# Mutating a minibinder against a CdiI immunity protein

The target is a CdiI immunity protein domain-containing protein from Acidobacteriota.

Target sequence: MLKRRAAVKKRYGRFFDQVSEILFRNDPIGINFEDNTDEYEPEVETILPRLSECNSHEDVLLVVHEEFRKWFNGDAGPRTNYTRISQEIWDAWQRSELKSKTWQ

Starting binder: GPEEDEAMVQSIVDAAVAGQGITPEEKEEILDEMRSVSQRAKAAFAPSGLSPAEITANVAHILKVRSKEAVVEIKREKQ

Predicted starting complex, target first:
Amino acid sequence: MLKRRAAVKKRYGRFFDQVSEILFRNDPIGINFEDNTDEYEPEVETILPRLSECNSHEDVLLVVHEEFRKWFNGDAGPRTNYTRISQEIWDAWQRSELKSKTWQ
Amino acid sequence: GPEEDEAMVQSIVDAAVAGQGITPEEKEEILDEMRSVSQRAKAAFAPSGLSPAEITANVAHILKVRSKEAVVEIKREKQ
């Protein structure tokens, strides 16, 4: 469990923290109540490995919403709640050196 | 008070784990986490201007959603 998250953190480096901050700031589930920016780290762990297969913001939107549905089921809400989050993640992914690398 | 807070946490976690194959030991881990969440969330909402009922509702929402997430994480660890 902790070993898997640590591996993803190591693989994606600073990008992991960038996505974690995006999720924390947007708080799509409405569960933030303090400055604990690590609240969405489980979701980041399952989203990041899927980004290498994304070719558009729309691909990222599907991935993000699917992962949130796995974690939160109906509480994830409709896909349209994730449009801004997905765009921010896609933009960050495109700026990262990670997109240009061979993965897996 | 503290007794009502504990009763709410217990009730919410009971509902979240029901039928999910969560062991008593795993449930106690979730309870410990949710007790901490309850205390911190109440403290965070105390200066908010919300009524006691509104604070209770916000804390309950957070506990319900985080309890479900905790169950999913445990199940992922088992597979």
């Amino acid at each position: 469990m902790l070993k898997r998250r640590a591996a993803v953190k190591k693989r994606y480096g600073r990008f992991f923290d960038q996505v974690s901050e995006i999720l924390f700031r947007n708080d799509p589930i409405g569960i933030n109540f303090e400055d604990n920016t690590d609240e969405y780290e489980p979701e980041v762990e399952t989203i990041l490995p899927r980004l290498s297969e994304c070719n558009s913001h729309e691909d990222v939107l599907l991935v993000v919403h699917e992962e949130f549905r796995k974690w939160f089921n109906g509480d994830a809400g409709p896909r349209t709640n994730y449009t801004r989050i997905s765009q921010e993640i896609w933009d960050a992914w495109q700026r990262s050196e990670l997109k240009s690398k061979t993965w897996q | 008070g503290p007794e009502e807070d504990e009763a709410m946490v217990q009730s919410i976690v009971d509902a979240a784990v029901a039928g999910q194959g969560i062991t008593p030991e795993e449930k106690e881990e979730i309870l410990d986490e949710m007790r901490s969440v309850s205390q911190r969330a109440k403290a965070a909402f105390a200066p908010s201007g919300l009524s006691p009922a509104e604070i209770t509702a916000n804390v309950a929402h957070i506990l319900k959603v985080r309890s479900k997430e905790a169950v999913v994480e445990i199940k992922r660890e088992k597979q």

All structures and outcomes here are computed predictions rather than measurements, so real binding may differ.

## Round 1: p.Ile62Asp

In binder helix 3, p.Ile62Asp is predicted to impair binding severely. Ile62 rests against target Ile31 and Phe33, whereas the Asp variant cannot be placed reliably on the target. The likely problem is the cost of burying a charge against hydrophobic side chains. The starting binder remains the parent sequence.

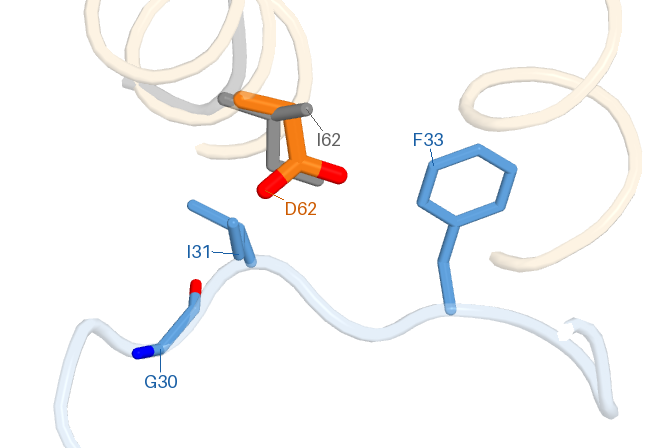
Binder p.Ile62Asp overlaid on the parent's pose near target Gly30, Ile31 and Phe33, with the old side chain gray, the new one orange and target residues blue. Here and below, any dashes link polar atoms that lie close in one sampled model; the text counts only contacts that most of the models share.

## Round 2: p.Glu69Arg

Also in helix 3, p.Glu69Arg is predicted to improve binding. Glu69 touches target Trp71 and Phe72 but puts a negative charge beside target Glu39 and Glu43. Arg keeps the aromatic contacts, forms salt bridges with those glutamates and hydrogen bonds to the Glu39 backbone, apparently turning repulsion into attraction. This becomes the parent sequence.

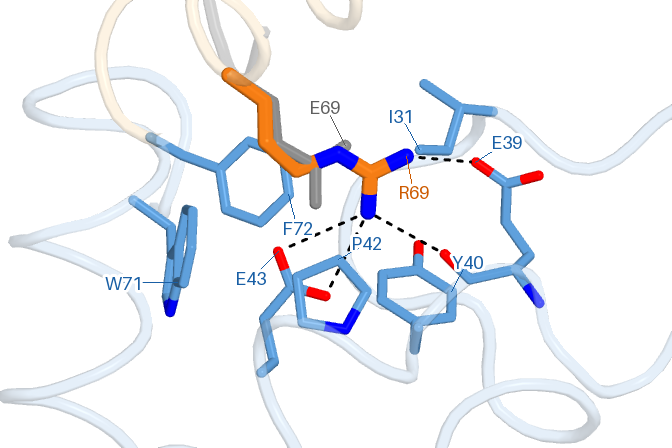
Binder p.Glu69Arg among target Glu39, Glu43, Trp71 and Phe72.

## Round 3: p.Ala44Phe, p.Ile62Leu, p.Glu73Tyr

With p.Ala44Phe in helix 2 and p.Ile62Leu and p.Glu73Tyr in helix 3, predicted binding is greatly reduced. Binder positions 44 and 62 keep their partners, while Tyr73 trades a salt bridge with target Arg5 for contact with target Met1. Elsewhere, binder Phe45, His61 and Arg76 lose their links to target Phe33, Ile29 and Glu45, respectively. Added bulk may unsettle the fit, but no single mutation can be blamed.

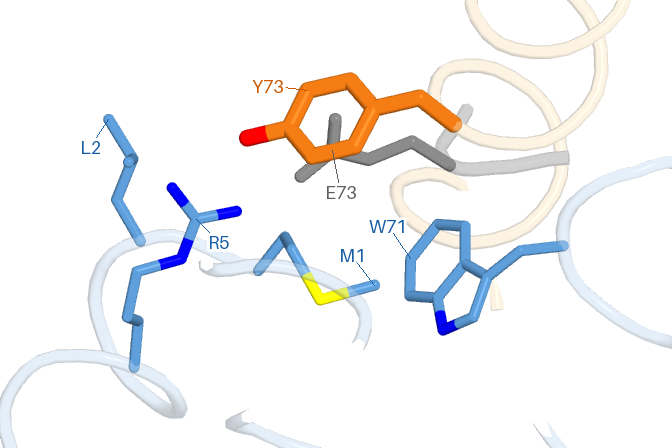
Binder p.Glu73Tyr beside target Met1, Arg5 and Trp71.

## Round 4: p.Arg69Phe

The mutation p.Arg69Phe is predicted to destabilize the complex badly. No dependable binding arrangement emerges for this variant. Although a ring might seem to suit target Trp71 and Phe72, it cannot replace Arg's salt bridges to target Glu39 and Glu43, which probably matter more.

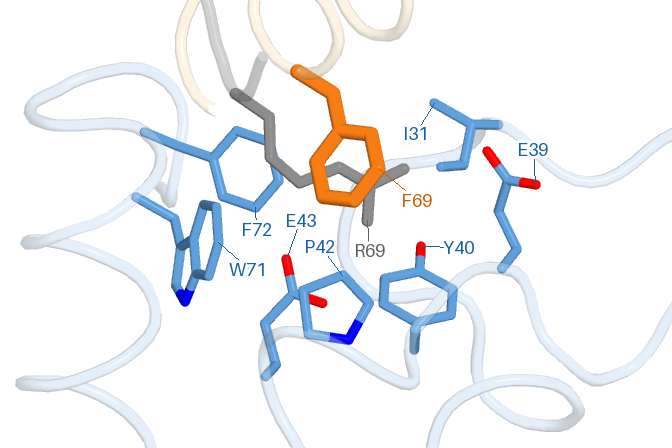
Binder p.Arg69Phe with target Glu39, Glu43, Trp71 and Phe72.

## Round 5: p.Lys68His

Predicted binding is essentially unchanged by p.Lys68His in helix 3. Lys68's salt bridge to target Asp75 gives way to His contact with target Phe72. Binder Val65 also reaches Asp75, while binder Arg66 leaves target Phe33. The gains and losses seem to cancel, and the parent sequence keeps Lys.

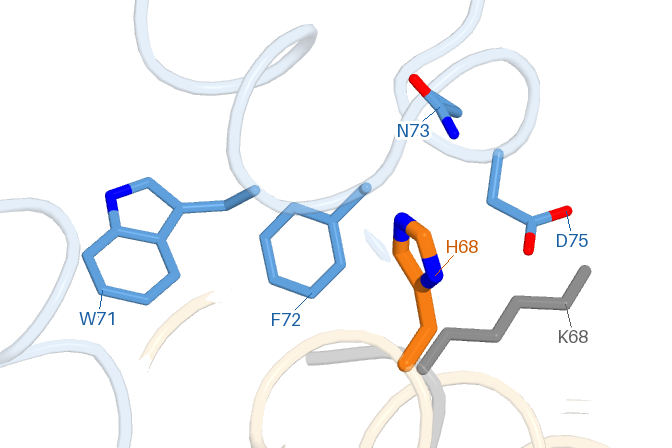
Binder p.Lys68His near target Phe72, Asn73 and Asp75.

## Round 6: p.Arg40Thr, p.Val72Phe, p.Arg76Ile

Combining p.Arg40Thr in helix 2 with p.Val72Phe and p.Arg76Ile in helix 3 is expected to hurt a great deal. Binder Thr40 still meets target Phe33, and binder Phe72 and Ile76 meet target Trp71, with the new ring also reaching target Lys70. However, the salt bridges from Arg40 to target Glu34 and from Arg76 to target Glu45 disappear. Nonpolar contact may be a poor substitute, though the individual effects cannot be separated.

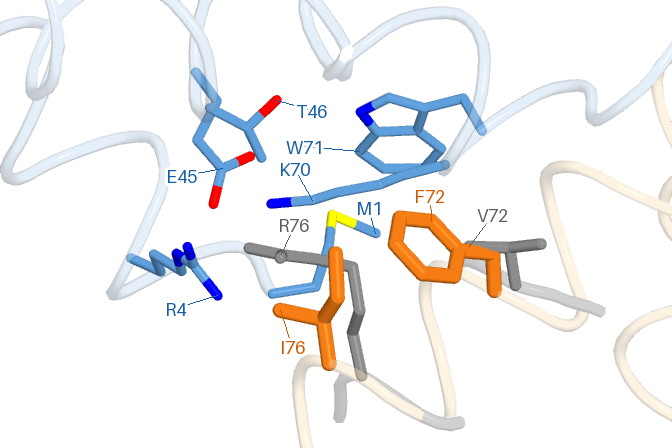
Binder p.Arg76Ile and p.Val72Phe near target Glu45, Lys70 and Trp71.

## Round 7: p.Arg76Trp

On its own, p.Arg76Trp is predicted to impair binding. Trp removes a positive charge from beside target Arg4, touches target Arg4, Thr46 and Trp71, and hydrogen bonds to target Glu45, while its backbone bonds to Arg4. These favorable-looking contacts do not explain the result, although the lost salt bridge to Glu45 may outweigh them.

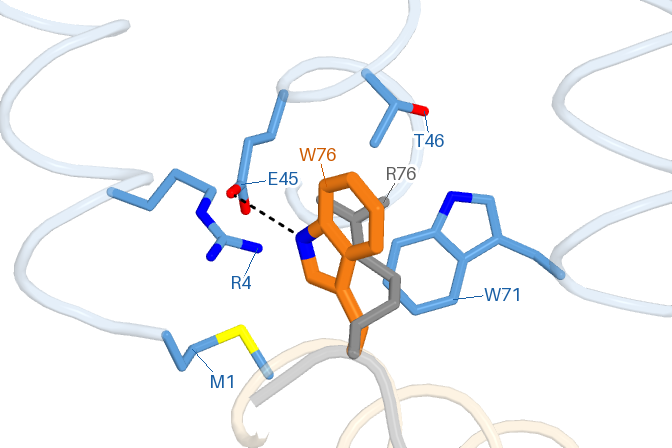
Binder p.Arg76Trp among target Arg4, Glu45, Thr46 and Trp71.

## Round 8: p.Ala41Arg

In helix 2, p.Ala41Arg is expected to hurt. Arg retains Ala's contact with target Phe33 and adds a hydrogen bond to the backbone of target Asn32. Yet binder Val37 and Ala44 come away from Phe33, and binder His61 loses its bond to the target Ile29 backbone. A small residue here probably lets its neighbors close around the ring.

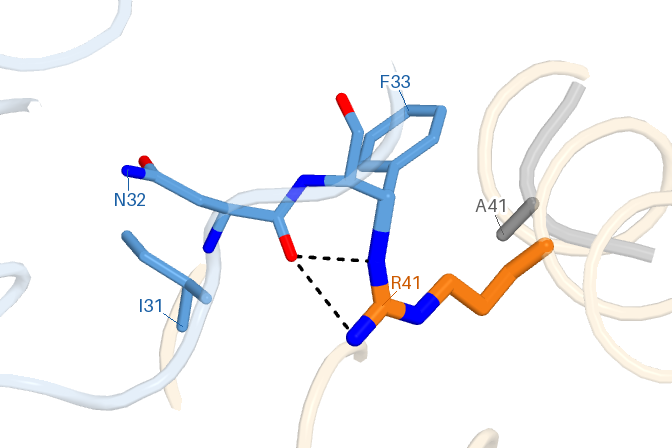
Binder p.Ala41Arg beside target Ile31, Asn32 and Phe33.

## Round 9: p.Phe45Ile, p.His61Val, p.Lys68Arg

Together, p.Phe45Ile in helix 2 and p.His61Val and p.Lys68Arg in helix 3 reduce predicted binding. Arg68 preserves the salt bridge to target Asp75, but Ile45 no longer reaches target Phe33, and Val61 cannot make His's hydrogen bonds to the target backbone at Ile29 and Gly30. Binder Val65 also loses Ile29, and binder Arg76 its bridge to target Glu45. A looser hold on the target loop is a plausible cause.

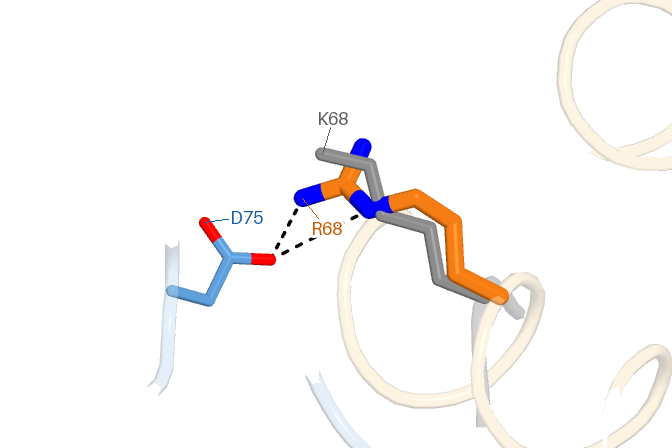
Binder p.Lys68Arg with target Asp75.

## Round 10: p.Arg69Ser

With p.Arg69Ser, predicted binding is sharply reduced. Ser touches only target Phe72, giving up Arg's interactions with target Glu39, Glu43 and Trp71, and binder Arg76 loses its bridge to target Glu45. A short, neutral side chain appears unable to serve this acidic site.

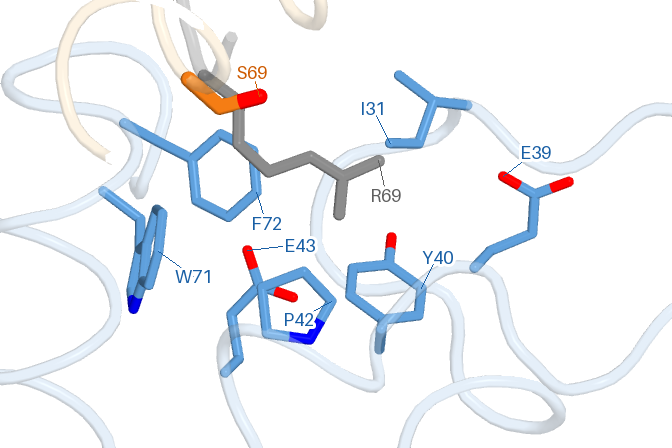
Binder p.Arg69Ser among target Glu39, Glu43, Trp71 and Phe72.

## Round 11: p.Arg66Lys, p.Lys68Met, p.Glu77Ala

The helix 3 mutations p.Arg66Lys, p.Lys68Met and p.Glu77Ala are predicted to stabilize the complex substantially. Lys66 keeps the salt bridge to target Glu39 but drops Arg's contact with target Phe33. Met68 lies against target Phe72 and Asn73, while binder Lys64 takes over the bridge to target Asp75. Binder Val65 gains Asp75 and loses target Ile31, and Ala77 only grazes target Met1, whose backbone Glu77 hydrogen bonds to in the parent.

Adding nonpolar contact while keeping Asp75 paired could explain the gain, but the credit belongs to the set. All three mutations enter the parent sequence.

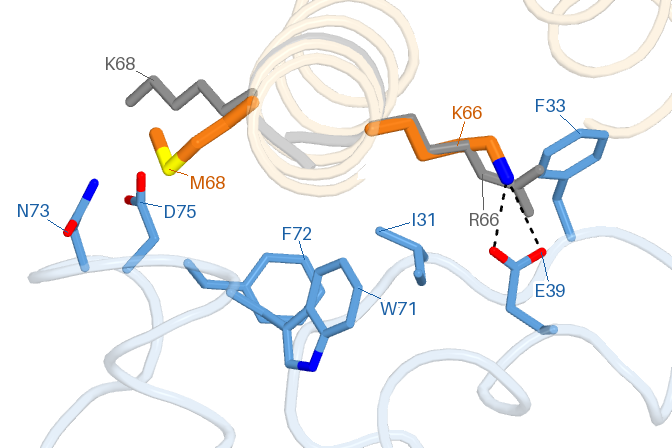
Binder p.Arg66Lys and p.Lys68Met near target Phe33, Glu39, Phe72, Asn73 and Asp75.

## Round 12: p.Ala41Asp

Back in helix 2, p.Ala41Asp is predicted to impair binding. Asp still touches target Phe33, but binder Val37 and Arg40 no longer do. Since Arg also disturbs this cluster, the position seems to disfavor larger, charged side chains of either sign.

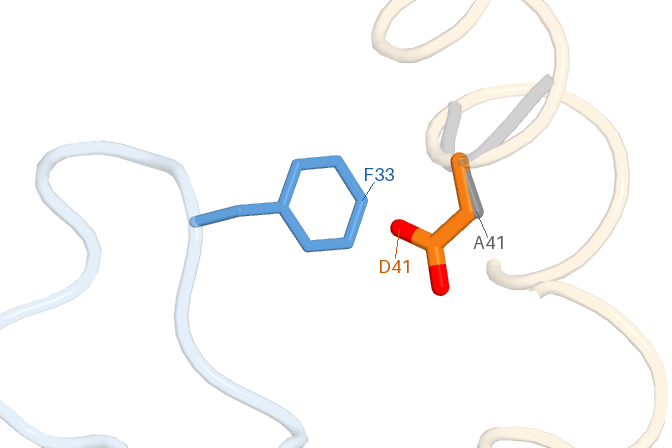
Binder p.Ala41Asp beside target Phe33.

## Round 13: p.Lys66Glu

The charge reversal p.Lys66Glu is expected to hurt severely. A salt bridge with target Glu39 becomes a close approach of negative charges. That repulsion probably overwhelms the contacts gained by binder Val65 with target Ile31 and binder Arg69 with target Glu43.

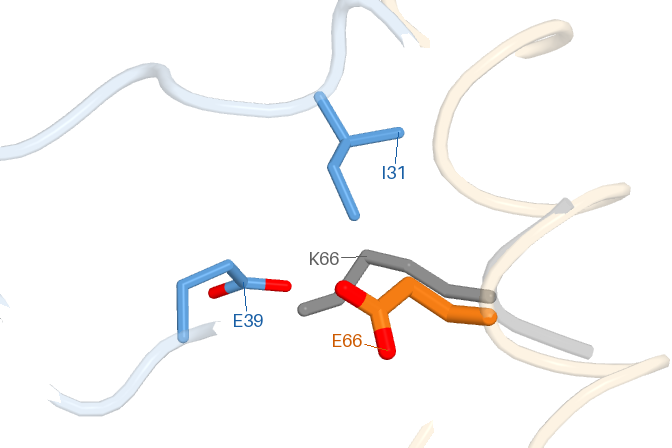
Binder p.Lys66Glu near target Ile31 and Glu39.

## Round 14: p.Glu33Leu, p.Arg40Lys, p.Val72Pro

With p.Glu33Leu and p.Arg40Lys in helix 2 and p.Val72Pro in helix 3, predicted binding is greatly reduced. Binder position 33 has no lasting target partner either way. Lys40 touches target Phe33 but lacks Arg's bridge to target Glu34, and binder Lys64 loses its bridge to target Asp75. Pro72 still meets target Trp71, but proline lacks the backbone NH that supports a helix, so distortion may contribute.

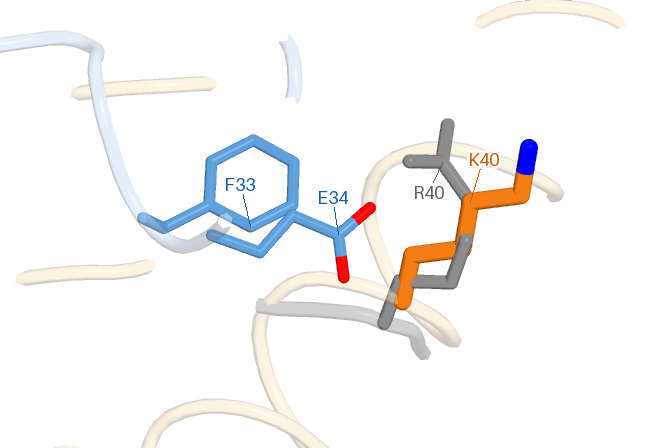
Binder p.Arg40Lys beside target Phe33 and Glu34.

## Round 15: p.Asp14Asn

In helix 1, p.Asp14Asn leaves predicted binding about the same. Neither side chain engages the target, and a new hydrogen bond from binder His61 to the target Gly30 backbone brings no evident benefit. The parent sequence keeps Asp.

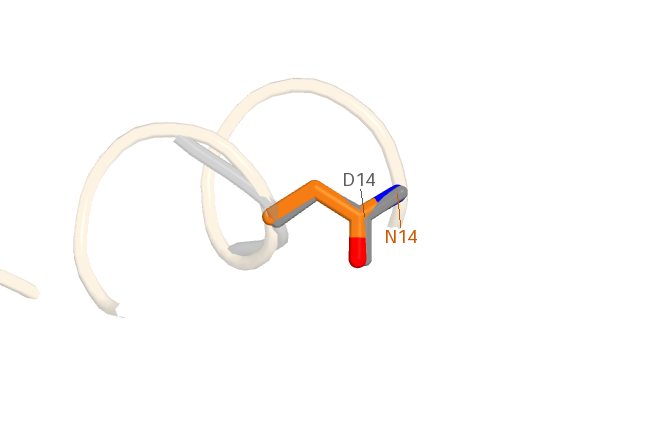
Binder p.Asp14Asn, with no target residue near enough to draw.

## Round 16: p.Arg40Leu, p.Arg69Ile, p.Arg76Asn

The combination of p.Arg40Leu, p.Arg69Ile and p.Arg76Asn is predicted to destabilize the complex. The arginines' salt bridges to target Glu34, Glu39, Glu43 and Glu45 vanish, and the binder docks differently. Leu40 and Asn76 disengage, while Ile69 lands on target Ile29, Ile31 and Asp75. This suggests that the arginines collectively help set the binder's orientation.

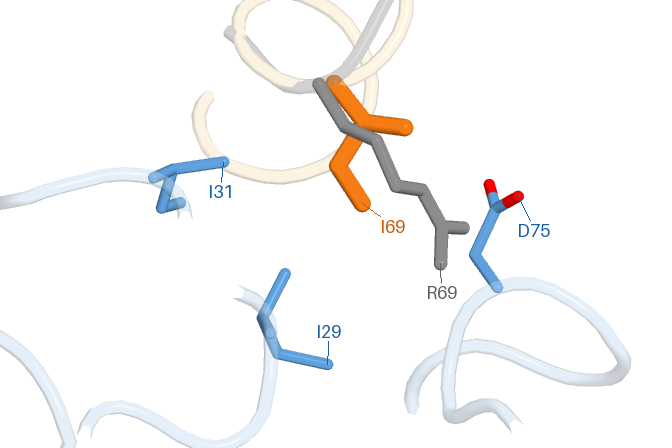
Binder p.Arg69Ile near target Ile29, Ile31 and Asp75, with the parent overlaid on the new pose.

## Round 17: p.Arg69Gln

Predicted binding is reduced by p.Arg69Gln. Like Arg, Gln touches target Pro42, Trp71 and Phe72 and bonds to the target Glu39 backbone, but it offers only a hydrogen bond to target Glu43 in place of the salt bridges. Target Ile31 also swaps binder Ile62 for Val65. With so much preserved, the missing positive charge is the likeliest cause.

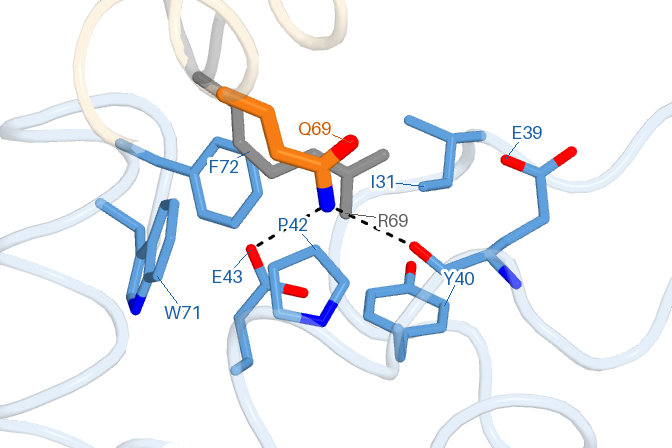
Binder p.Arg69Gln among target Glu39, Pro42, Glu43, Trp71 and Phe72.

## Round 18: p.Ala44Pro, p.Glu73Leu, p.Ala77Gly

Introducing p.Ala44Pro, p.Glu73Leu and p.Ala77Gly is expected to hurt greatly. Pro44 stays against target Phe33, Leu73 keeps target Trp71 but loses target Met1 and the Arg5 salt bridge, and Gly77 gives up a faint contact with Met1. Both the lost charge pair and the poor helix-forming tendency of Pro and Gly could contribute.

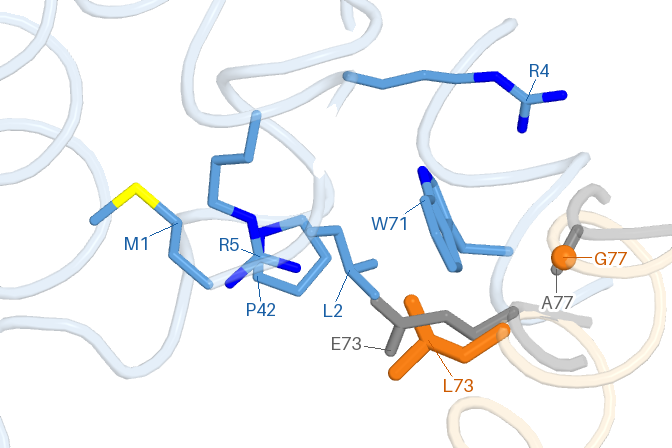
Binder p.Glu73Leu and p.Ala77Gly near target Met1, Arg5 and Trp71.

## Round 19: p.Ser36Asp, p.Phe45Leu, p.Met68Lys

The helix 2 mutations p.Ser36Asp and p.Phe45Leu, with the reversion p.Met68Lys, are predicted to impair binding strongly. Binder position 36 stays off the interface, and Leu45 loses target Phe33. Lys68 abandons target Phe72 and Asn73 for target Asp75, which binder Lys64 and Val65 release. Binder Val65 regains target Ile31, while binder Glu73 leaves target Met1. Poorer coverage of the target's aromatic rings may be responsible, though no mutation is isolated.

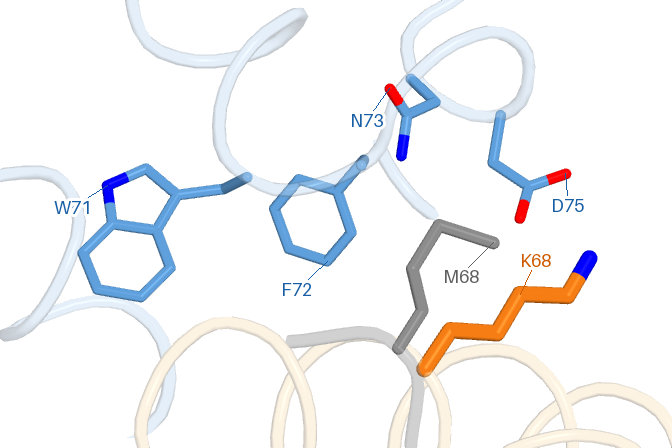
Binder p.Met68Lys near target Phe72, Asn73 and Asp75.

## What this target wants from a binder

The best design carries p.Glu69Arg from round 2 and p.Arg66Lys, p.Lys68Met and p.Glu77Ala from round 11. Its predicted binding is greatly improved over the start, and its interface is modelled with confidence.

Final binder: GPEEDEAMVQSIVDAAVAGQGITPEEKEEILDEMRSVSQRAKAAFAPSGLSPAEITANVAHILKVKSMRAVVEIKRAKQ

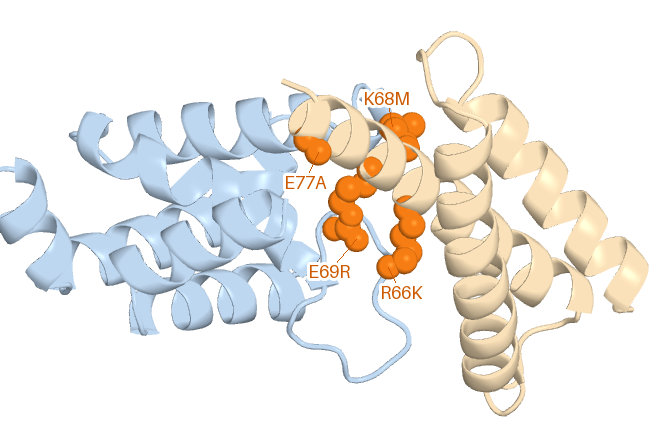
The final complex, with the target pale blue, the binder pale orange and side chains that differ from the start as orange spheres.

The predictions favor positive charge facing the target's acidic surface. The clearest cases are binder Arg69, against target Glu39 and Glu43, and binder Lys66, against Glu39. Binder Arg76 appears to suit target Glu45. Pairing binder Arg40 with target Glu34, and binder Glu73 with target Arg5, also looks useful, though that evidence comes from combined mutations.

They also favor a snug nonpolar seat for target Phe33, built from binder Val37, Ala41, Ala44, Phe45 and Ile62, with position 41 small and position 62 hydrophobic. Binder His61 holds the nearby target loop backbone. Binder Val65, Met68 and Val72 cover the target's Trp71 and Phe72 patch, while binder Lys64 pairs with target Asp75.

The predictions argue against acids at binder positions 62, 66 and 69, neutral replacements for Arg69, and charged residues at 41. Pro or Gly in the contacting helices is suspect too, although tested only alongside other mutations.